Student: This site on an ADF-H domain-containing protein from Agaricomycotina is crowded with glutamates. How does a binder grip carboxylates that are already comfortable in water?

The target sequence is: MHLNVPTFYLILTTTTMSSATVDIPQAVKDSLRKFRFARRNAGTAAIVIKINKAKLIMEEVEQFDNISIEELAEELPENSPRYVVLSHELKHKDGRTSFPLVLINWAPTTSETGMLTLHASALLNFQNTADVSKVIEIREGPEALTKEEVDSKLLS

The starting 64-residue minibinder is: YSAEFYRRLGESLAQFRGVLQRRRIPPGRAAEFAAAYARFFAANKDKEDEAIHRAFMRLVRPLL

This is the structural model for those sequences.
Amino acid sequence: MHLNVPTFYLILTTTTMSSATVDIPQAVKDSLRKFRFARRNAGTAAIVIKINKAKLIMEEVEQFDNISIEELAEELPENSPRYVVLSHELKHKDGRTSFPLVLINWAPTTSETGMLTLHASALLNFQNTADVSKVIEIREGPEALTKEEVDSKLLS
Amino acid sequence: YSAEFYRRLGESLAQFRGVLQRRRIPPGRAAEFAAAYARFFAANKDKEDEAIHRAFMRLVRPLL
Repeated sequence: MHLNVPTFYLILTTTTMSSATVDIPQAVKDSLRKFRFARRNAGTAAIVIKINKAKLIMEEVEQFDNISIEELAEELPENSPRYVVLSHELKHKDGRTSFPLVLINWAPTTSETGMLTLHASALLNFQNTADVSKVIEIREGPEALTKEEVDSKLLS
Repeated sequence: YSAEFYRRLGESLAQFRGVLQRRRIPPGRAAEFAAAYARFFAANKDKEDEAIHRAFMRLVRPLL
């Protein structure tokens, strides 16, 4: 009988510590759905979602019905991550205006490491729930979140 | 005020000072805005930090 093989194998196969699962409550799902399907004809809108670390749930922080990208950057915490879904007013070279959805992954490097880890672990689930394919990563803080950067990423 | 209050204020005020600096607000005016922020934060200390910051920004953004 192998005295240590079953114990060693059990230690290696402990799968109960898959990353902590952050729940997305139905109220947040409903807010995201309403935000995605709202008809828009002017301005940039945003919905801001955070993780409540104590409860391991996502929470809606605020919606902005009309805000510039630079003003939005002033509202976001400089030391804590957020998921931001934009409906961004985008002017095309042919004169058309559209309102594409984009996910701003707001993850400033000055955030606490535990919060960054938790935020990163839940990002894919959030993106799938929000049903937004375009993601812009912002790690440097407010100076990196500009209209020019967002427009550039959407037009490329 | 509690130690936690001062920690909260310190972080929130640092964010607001960053706004003033990026907007290039002159130091004398920046000091006045920062003092007003601290008073507003103290008056609203039972609210979430991000909500306090957002509410103050709505009041002062037209003046910046």

Tutor: It has to compensate for the water it displaces. The starting design sets its first and third helices against the target, chiefly along E71 to N79, with further salt bridges to the target's E62 and R82. All structures and binding effects here are computed, not measured.

Student: The first step is R61S in the binder. Is it worth making?

Tutor: Probably not; binding is predicted to fall sharply. In helix 3, R61 lies against the target's E71 and forms salt bridges with E74 and E75. Serine has neither that reach nor that charge, and the variant cannot be placed reliably on the target.

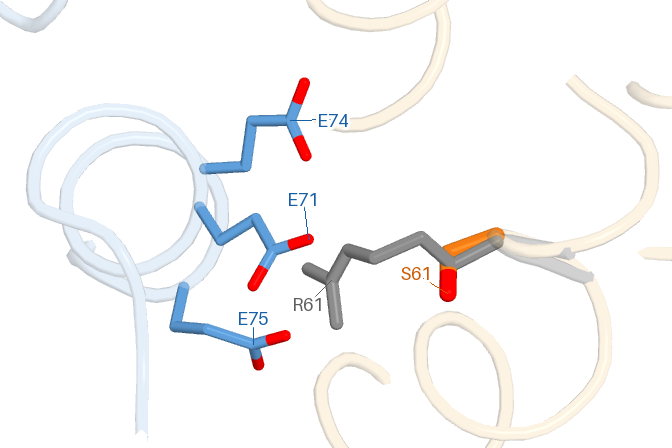
R61S is overlaid on the earlier pose, with the old side chain gray, the new one orange, and target E71, E74 and E75 blue. Only one of the repeated predictions is pictured each time, with dashes for its possible hydrogen bonds; some don't hold up in repeat predictions, and the text doesn't count them.

Student: Is binding preserved, improved or reduced following Q15R?

Tutor: Greatly reduced, in the prediction. Q15, in helix 1, hydrogen-bonds to the backbone of target L76 and rests against E78. With arginine there, no dependable complex emerges, so the cause is unclear. The starting design remains the incumbent, the best so far.

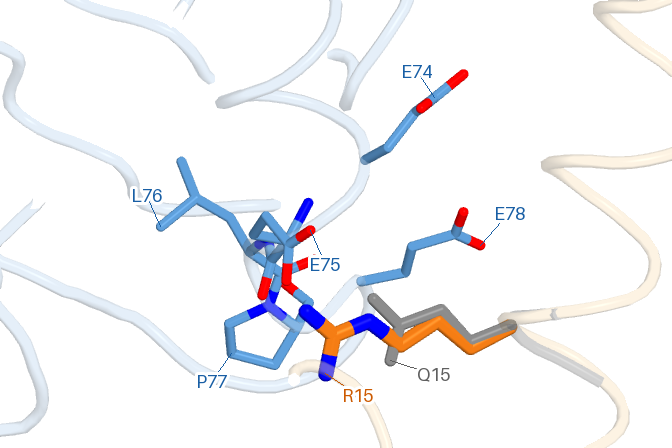
Q15R is overlaid on the earlier pose near target L76 and E78.

Student: Does R61V weaken binding?

Tutor: Yes, the predicted loss is large. Valine offers a nonpolar surface but cannot replace the salt bridges to target E74 and E75, and the binder's position becomes uncertain.

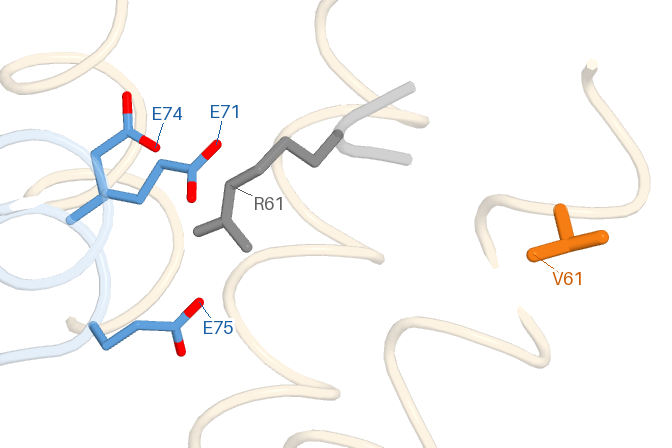
R61V is superimposed on the earlier pose beside target E71, E74 and E75.

Student: Could R61A give the binder a tighter hold?

Tutor: No, a far looser hold is expected, with no convincing bound arrangement. Serine, valine and alanine all fare badly, which suggests that what matters is arginine's long, positive side chain among the target's glutamates.

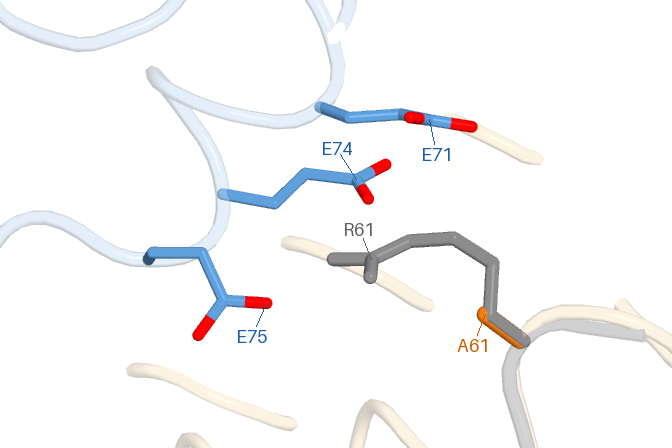
R61A is overlaid on the earlier pose beside target E71, E74 and E75.

Student: How would you classify G18R/I25V: enhancing, neutral or detrimental?

Tutor: Enhancing, by prediction, and the pair becomes the incumbent. G18 in helix 1 has no lasting target contact, whereas R18 forms a salt bridge with target E78. Binder loop position 25 makes no stable contact before or after. The bridge is a plausible cause, though this step cannot separate the substitutions.

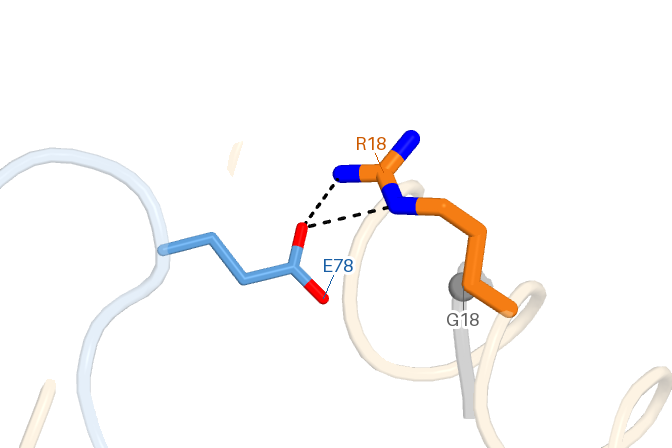
G18R is shown with target E78.

Student: I'm thinking about R58K. Worth it?

Tutor: Probably not; weaker binding is predicted. R58 in helix 3 pairs with target E62. Lysine keeps the charge, yet the variant has no trustworthy placement. Arginine's longer reach and broader hydrogen-bonding group may matter here.

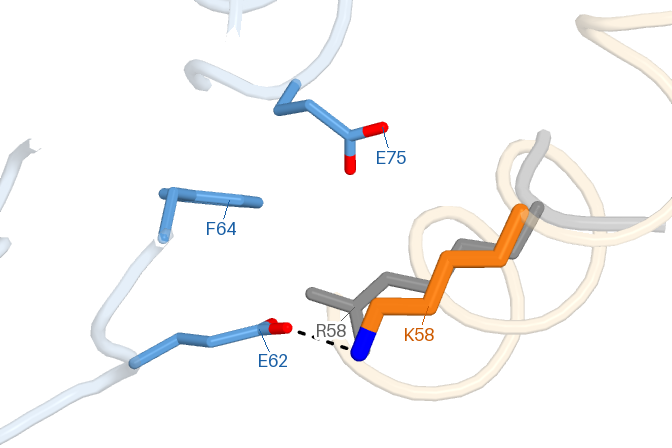
R58K is shown with target E62, F64 and E75.

Student: Does V19N/R58W preserve, improve or reduce binding?

Tutor: It reduces predicted binding severely, leaving the bound geometry unresolved. V19 in helix 1 nestles against target E74, and asparagine makes that spot polar. Tryptophan removes the charge that pairs with target E62. Either change could be responsible.

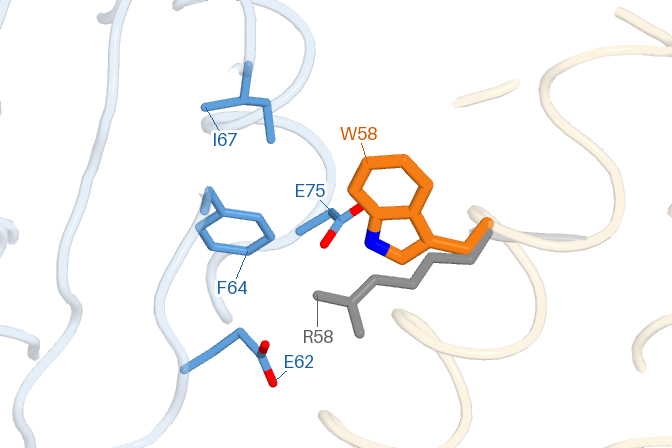
R58W is overlaid on the earlier pose near target E62, F64 and E75.

Student: Does E50D weaken binding?

Tutor: No, it is predicted to strengthen it greatly, and it joins the incumbent. In helix 3, E50 touches target P77 and forms a salt bridge with R82. D50 keeps the bridge without the P77 contact, and binder R54 stops packing against target E62. A shorter acid may hold the bridge with less flexibility to lose, but the contacts alone don't explain so large a gain.

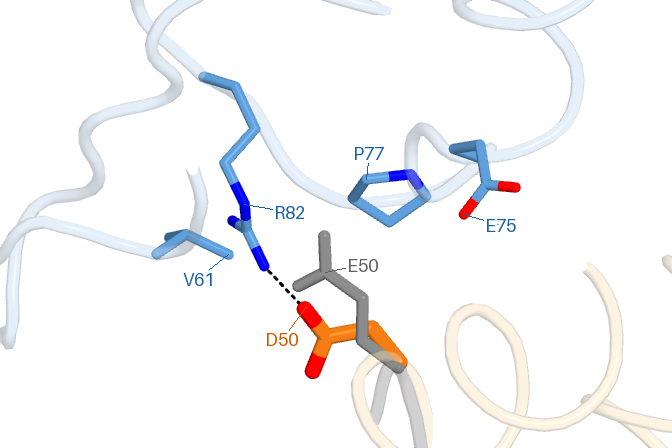
E50D is shown with target P77 and R82.

Student: Could E11R/R54L tighten the hold?

Tutor: No, the modelled hold is much looser. Position 11 in helix 1 only grazes target N79 with either residue. In helix 3, L54 still lies against target E75 but lacks arginine's bridge to E62. Binder R22 also loses its contacts with target E78, P142 and E143. Both helices suffer, and neither substitution can be blamed alone.

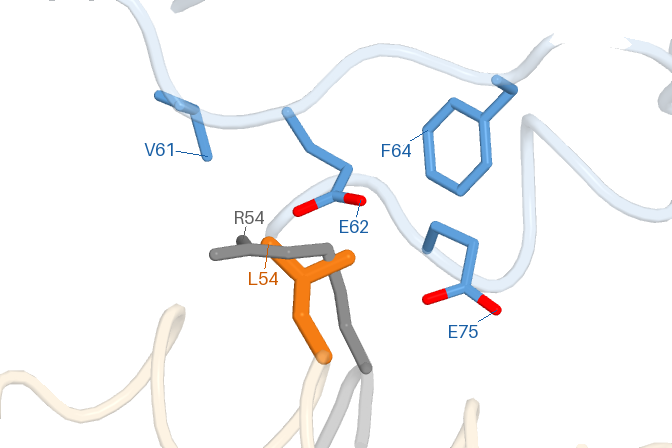
R54L is shown with target E62 and E75.

Student: Is A38V enhancing, neutral or detrimental for affinity?

Tutor: Detrimental, as computed. Position 38 is in helix 2, and neither residue makes a persistent target contact. Binder R61 even gains packing against target E75, so the contacts leave this loss unexplained.

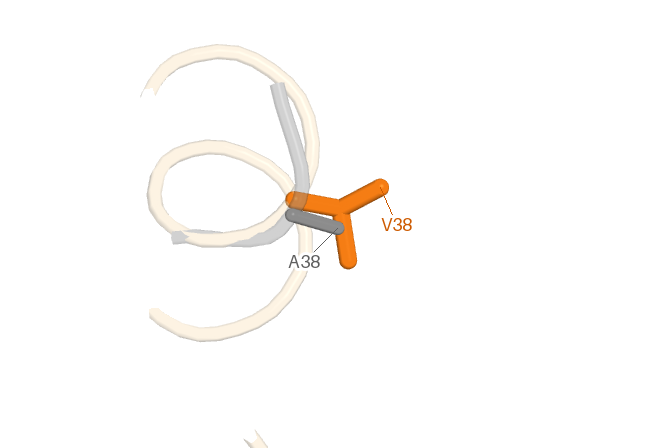
A38V is shown with no target residue close enough to draw.

Student: Would Q15E/R61V be worthwhile?

Tutor: Probably not; a steep fall in binding is predicted, with no reliable pose. Q15E puts a negative charge beside target E78, while R61V removes a positive one from the target's acidic helix. R61V is damaging alone in the starting design, so the share due to Q15E is unknown.

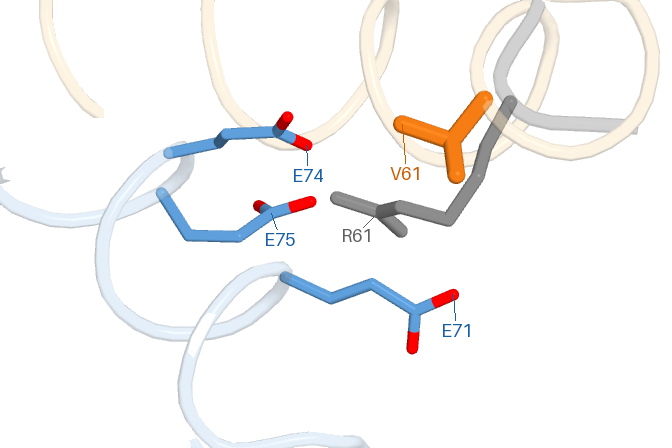
R61V is laid onto the earlier pose near target E71, E74 and E75.

Student: After E48D/R58Y, is binding preserved, improved or reduced?

Tutor: Much reduced, the prediction says. In the incumbent, loop residue E48 pairs with target K50, and R58 with target E62. Shortening one side chain and neutralizing the other could compromise both bridges, but the variant's structure is too uncertain to tell.

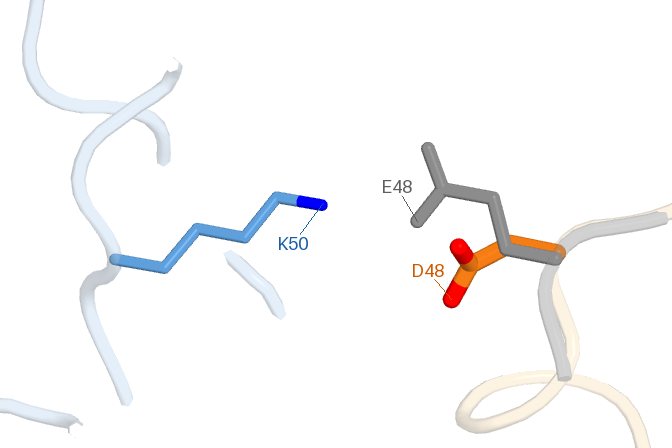
E48D is overlaid on the earlier pose beside target K50.

Student: Does D50E/H53E weaken binding?

Tutor: Yes, heavily in the model, and no clear binding mode remains. D50E reverses the favorable shortening opposite target R82. H53 in helix 3 hydrogen-bonds to the backbone of target E74, where an incoming glutamate may be repelled by the surrounding acids. Both could contribute.

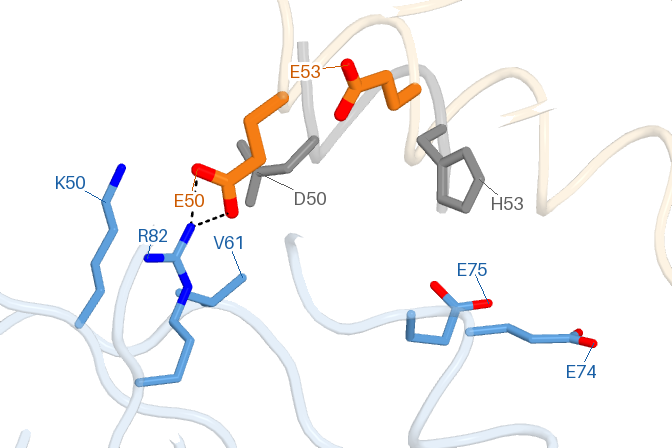
D50E/H53E is shown with target E74, E75 and R82.

Student: Might Q15D/D50M give a firmer grip?

Tutor: No, a far weaker one is predicted, without a credible pose. Aspartate lacks the amide with which Q15 bonds to the backbone of target L76, and methionine cannot form D50's salt bridge to target R82. Their separate costs are unknown.

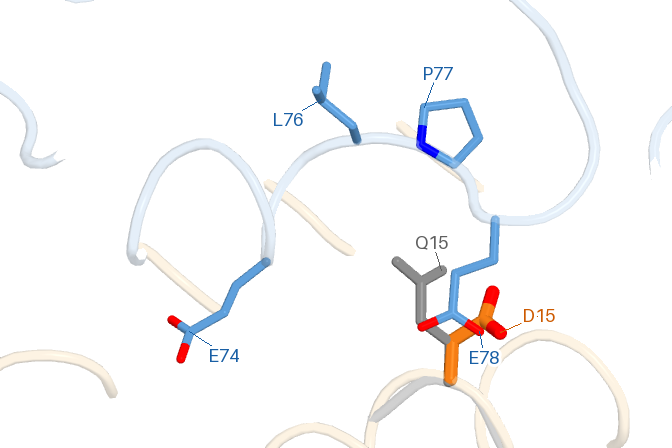
Q15D is overlaid on the earlier pose near target L76 and E78.

Student: On the present incumbent, is Q15R enhancing, neutral or detrimental?

Tutor: Enhancing, in this prediction, and it is carried forward. R15 keeps the hydrogen bond to the backbone of target L76 but gives up glutamine's packing against E78. Binder R54 shifts its packing from target E75 to V61. The same substitution does badly in the starting design, so its effect depends on something among G18R, I25V and E50D. Perhaps they steady the binder enough to accommodate arginine.

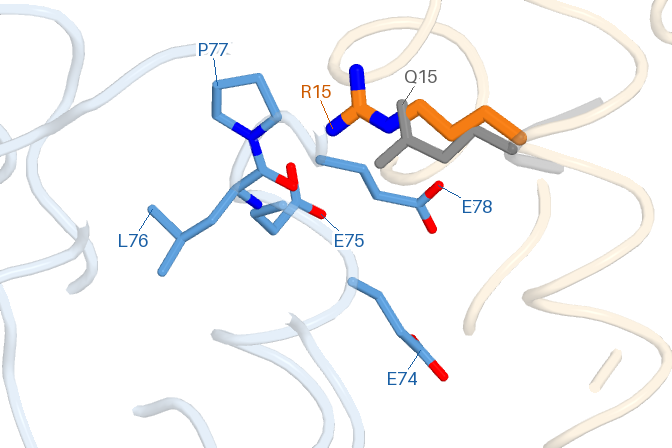
Q15R is shown with target L76, P77 and E78.

Student: What about V19R/R61H? Is that worth it?

Tutor: Probably not; expected binding drops a long way, and the binder's placement is doubtful. A long, charged residue replaces the compact valine against target E74. Histidine, shorter and mostly neutral, is unlikely to reproduce R61's bridge to target E75. The step isolates neither effect.

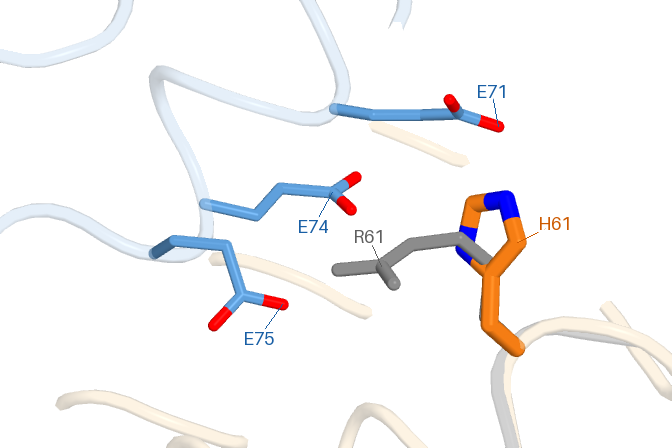
R61H is overlaid on the earlier pose beside target E71, E74 and E75.

Student: Is binding preserved, improved or reduced with V19Y/E48D?

Tutor: Roughly preserved, as modelled, so the incumbent stays. Y19 rests on target E74 as valine does, while D48 only brushes target K50, losing the bridge. Binder R15 gains packing against target P77 and E78, and R22 takes over from R23 in pairing with target E74. Binder H53 loses its hydrogen bond, and R54 its contact with target V61. These gains and losses may cancel.

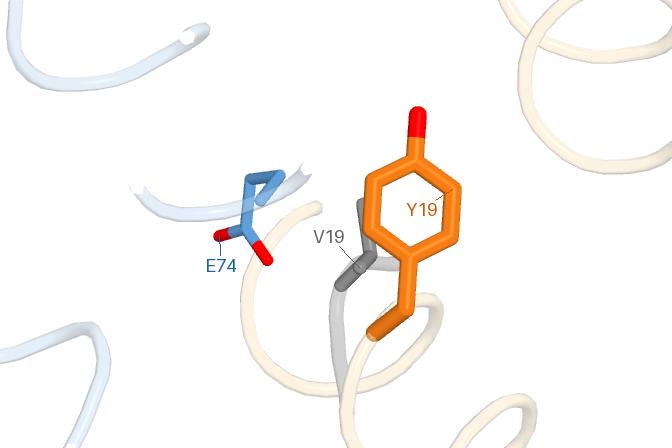
V19Y is shown with target E74.

Student: Does R18A weaken binding?

Tutor: Yes, it is predicted to. Alanine scarcely reaches target E78, so the salt bridge disappears, and new packing of binder R15 against target P77 apparently cannot compensate. Since V25 is unchanged, this supports a contribution from R18 itself.

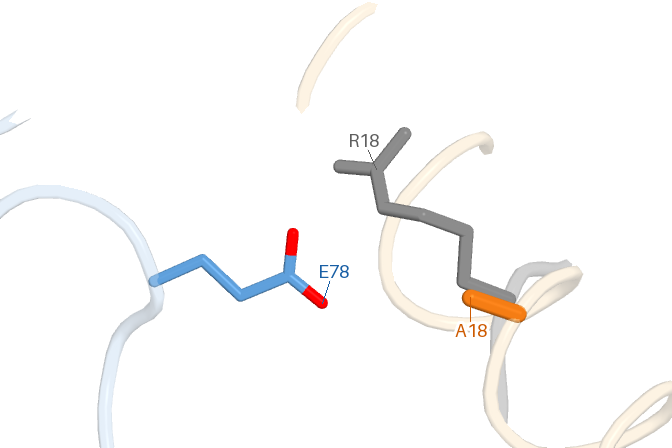
R18A is shown with target E78.

Student: Which design comes out best overall?

Tutor: The one carrying Q15R/G18R/I25V/E50D. It is predicted to bind far better than the start, with a confidently modelled interface.

Its sequence is: YSAEFYRRLGESLARFRRVLQRRRVPPGRAAEFAAAYARFFAANKDKEDDAIHRAFMRLVRPLL

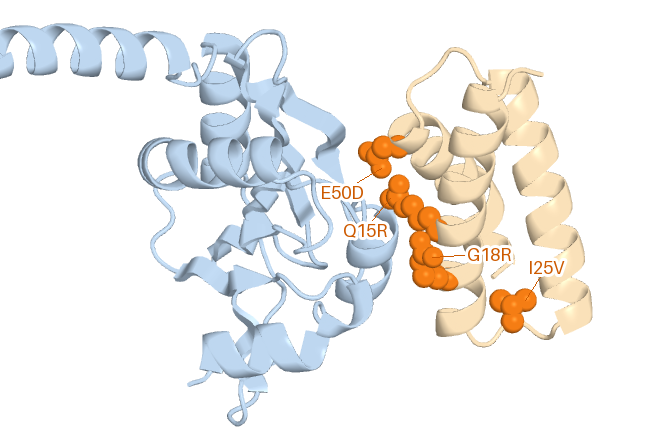
The final complex has the target in pale blue and the binder in pale orange, with side chains that differ from the start as orange spheres.

Student: So what does this target want from a binder?

Tutor: The predictions favor arginines on two helices reaching for the target's glutamates. Binder R18 and R22 pair with target E78, R23 with E74, R54 and R58 with E62, and R61 with E75. Single substitutions support R18, R58 and R61 most directly.

They also favor acids opposite the target's basic residues: a short aspartate at binder position 50 for target R82 and, less decisively, E48 for target K50. Binder R15 and H53 hydrogen-bond to the target's backbone, though arginine at 15 helps only in the later background. Binder V19 and M57 supply packing against target E74, and tyrosine at 19 is tolerated alongside E48D.

The predictions argue against small, uncharged residues at binder position 61, alanine at 18, valine at 38 and even lysine at 58. Acids at 15 or 53 and leucine at 54 also look unfavorable, although that evidence comes only from paired substitutions.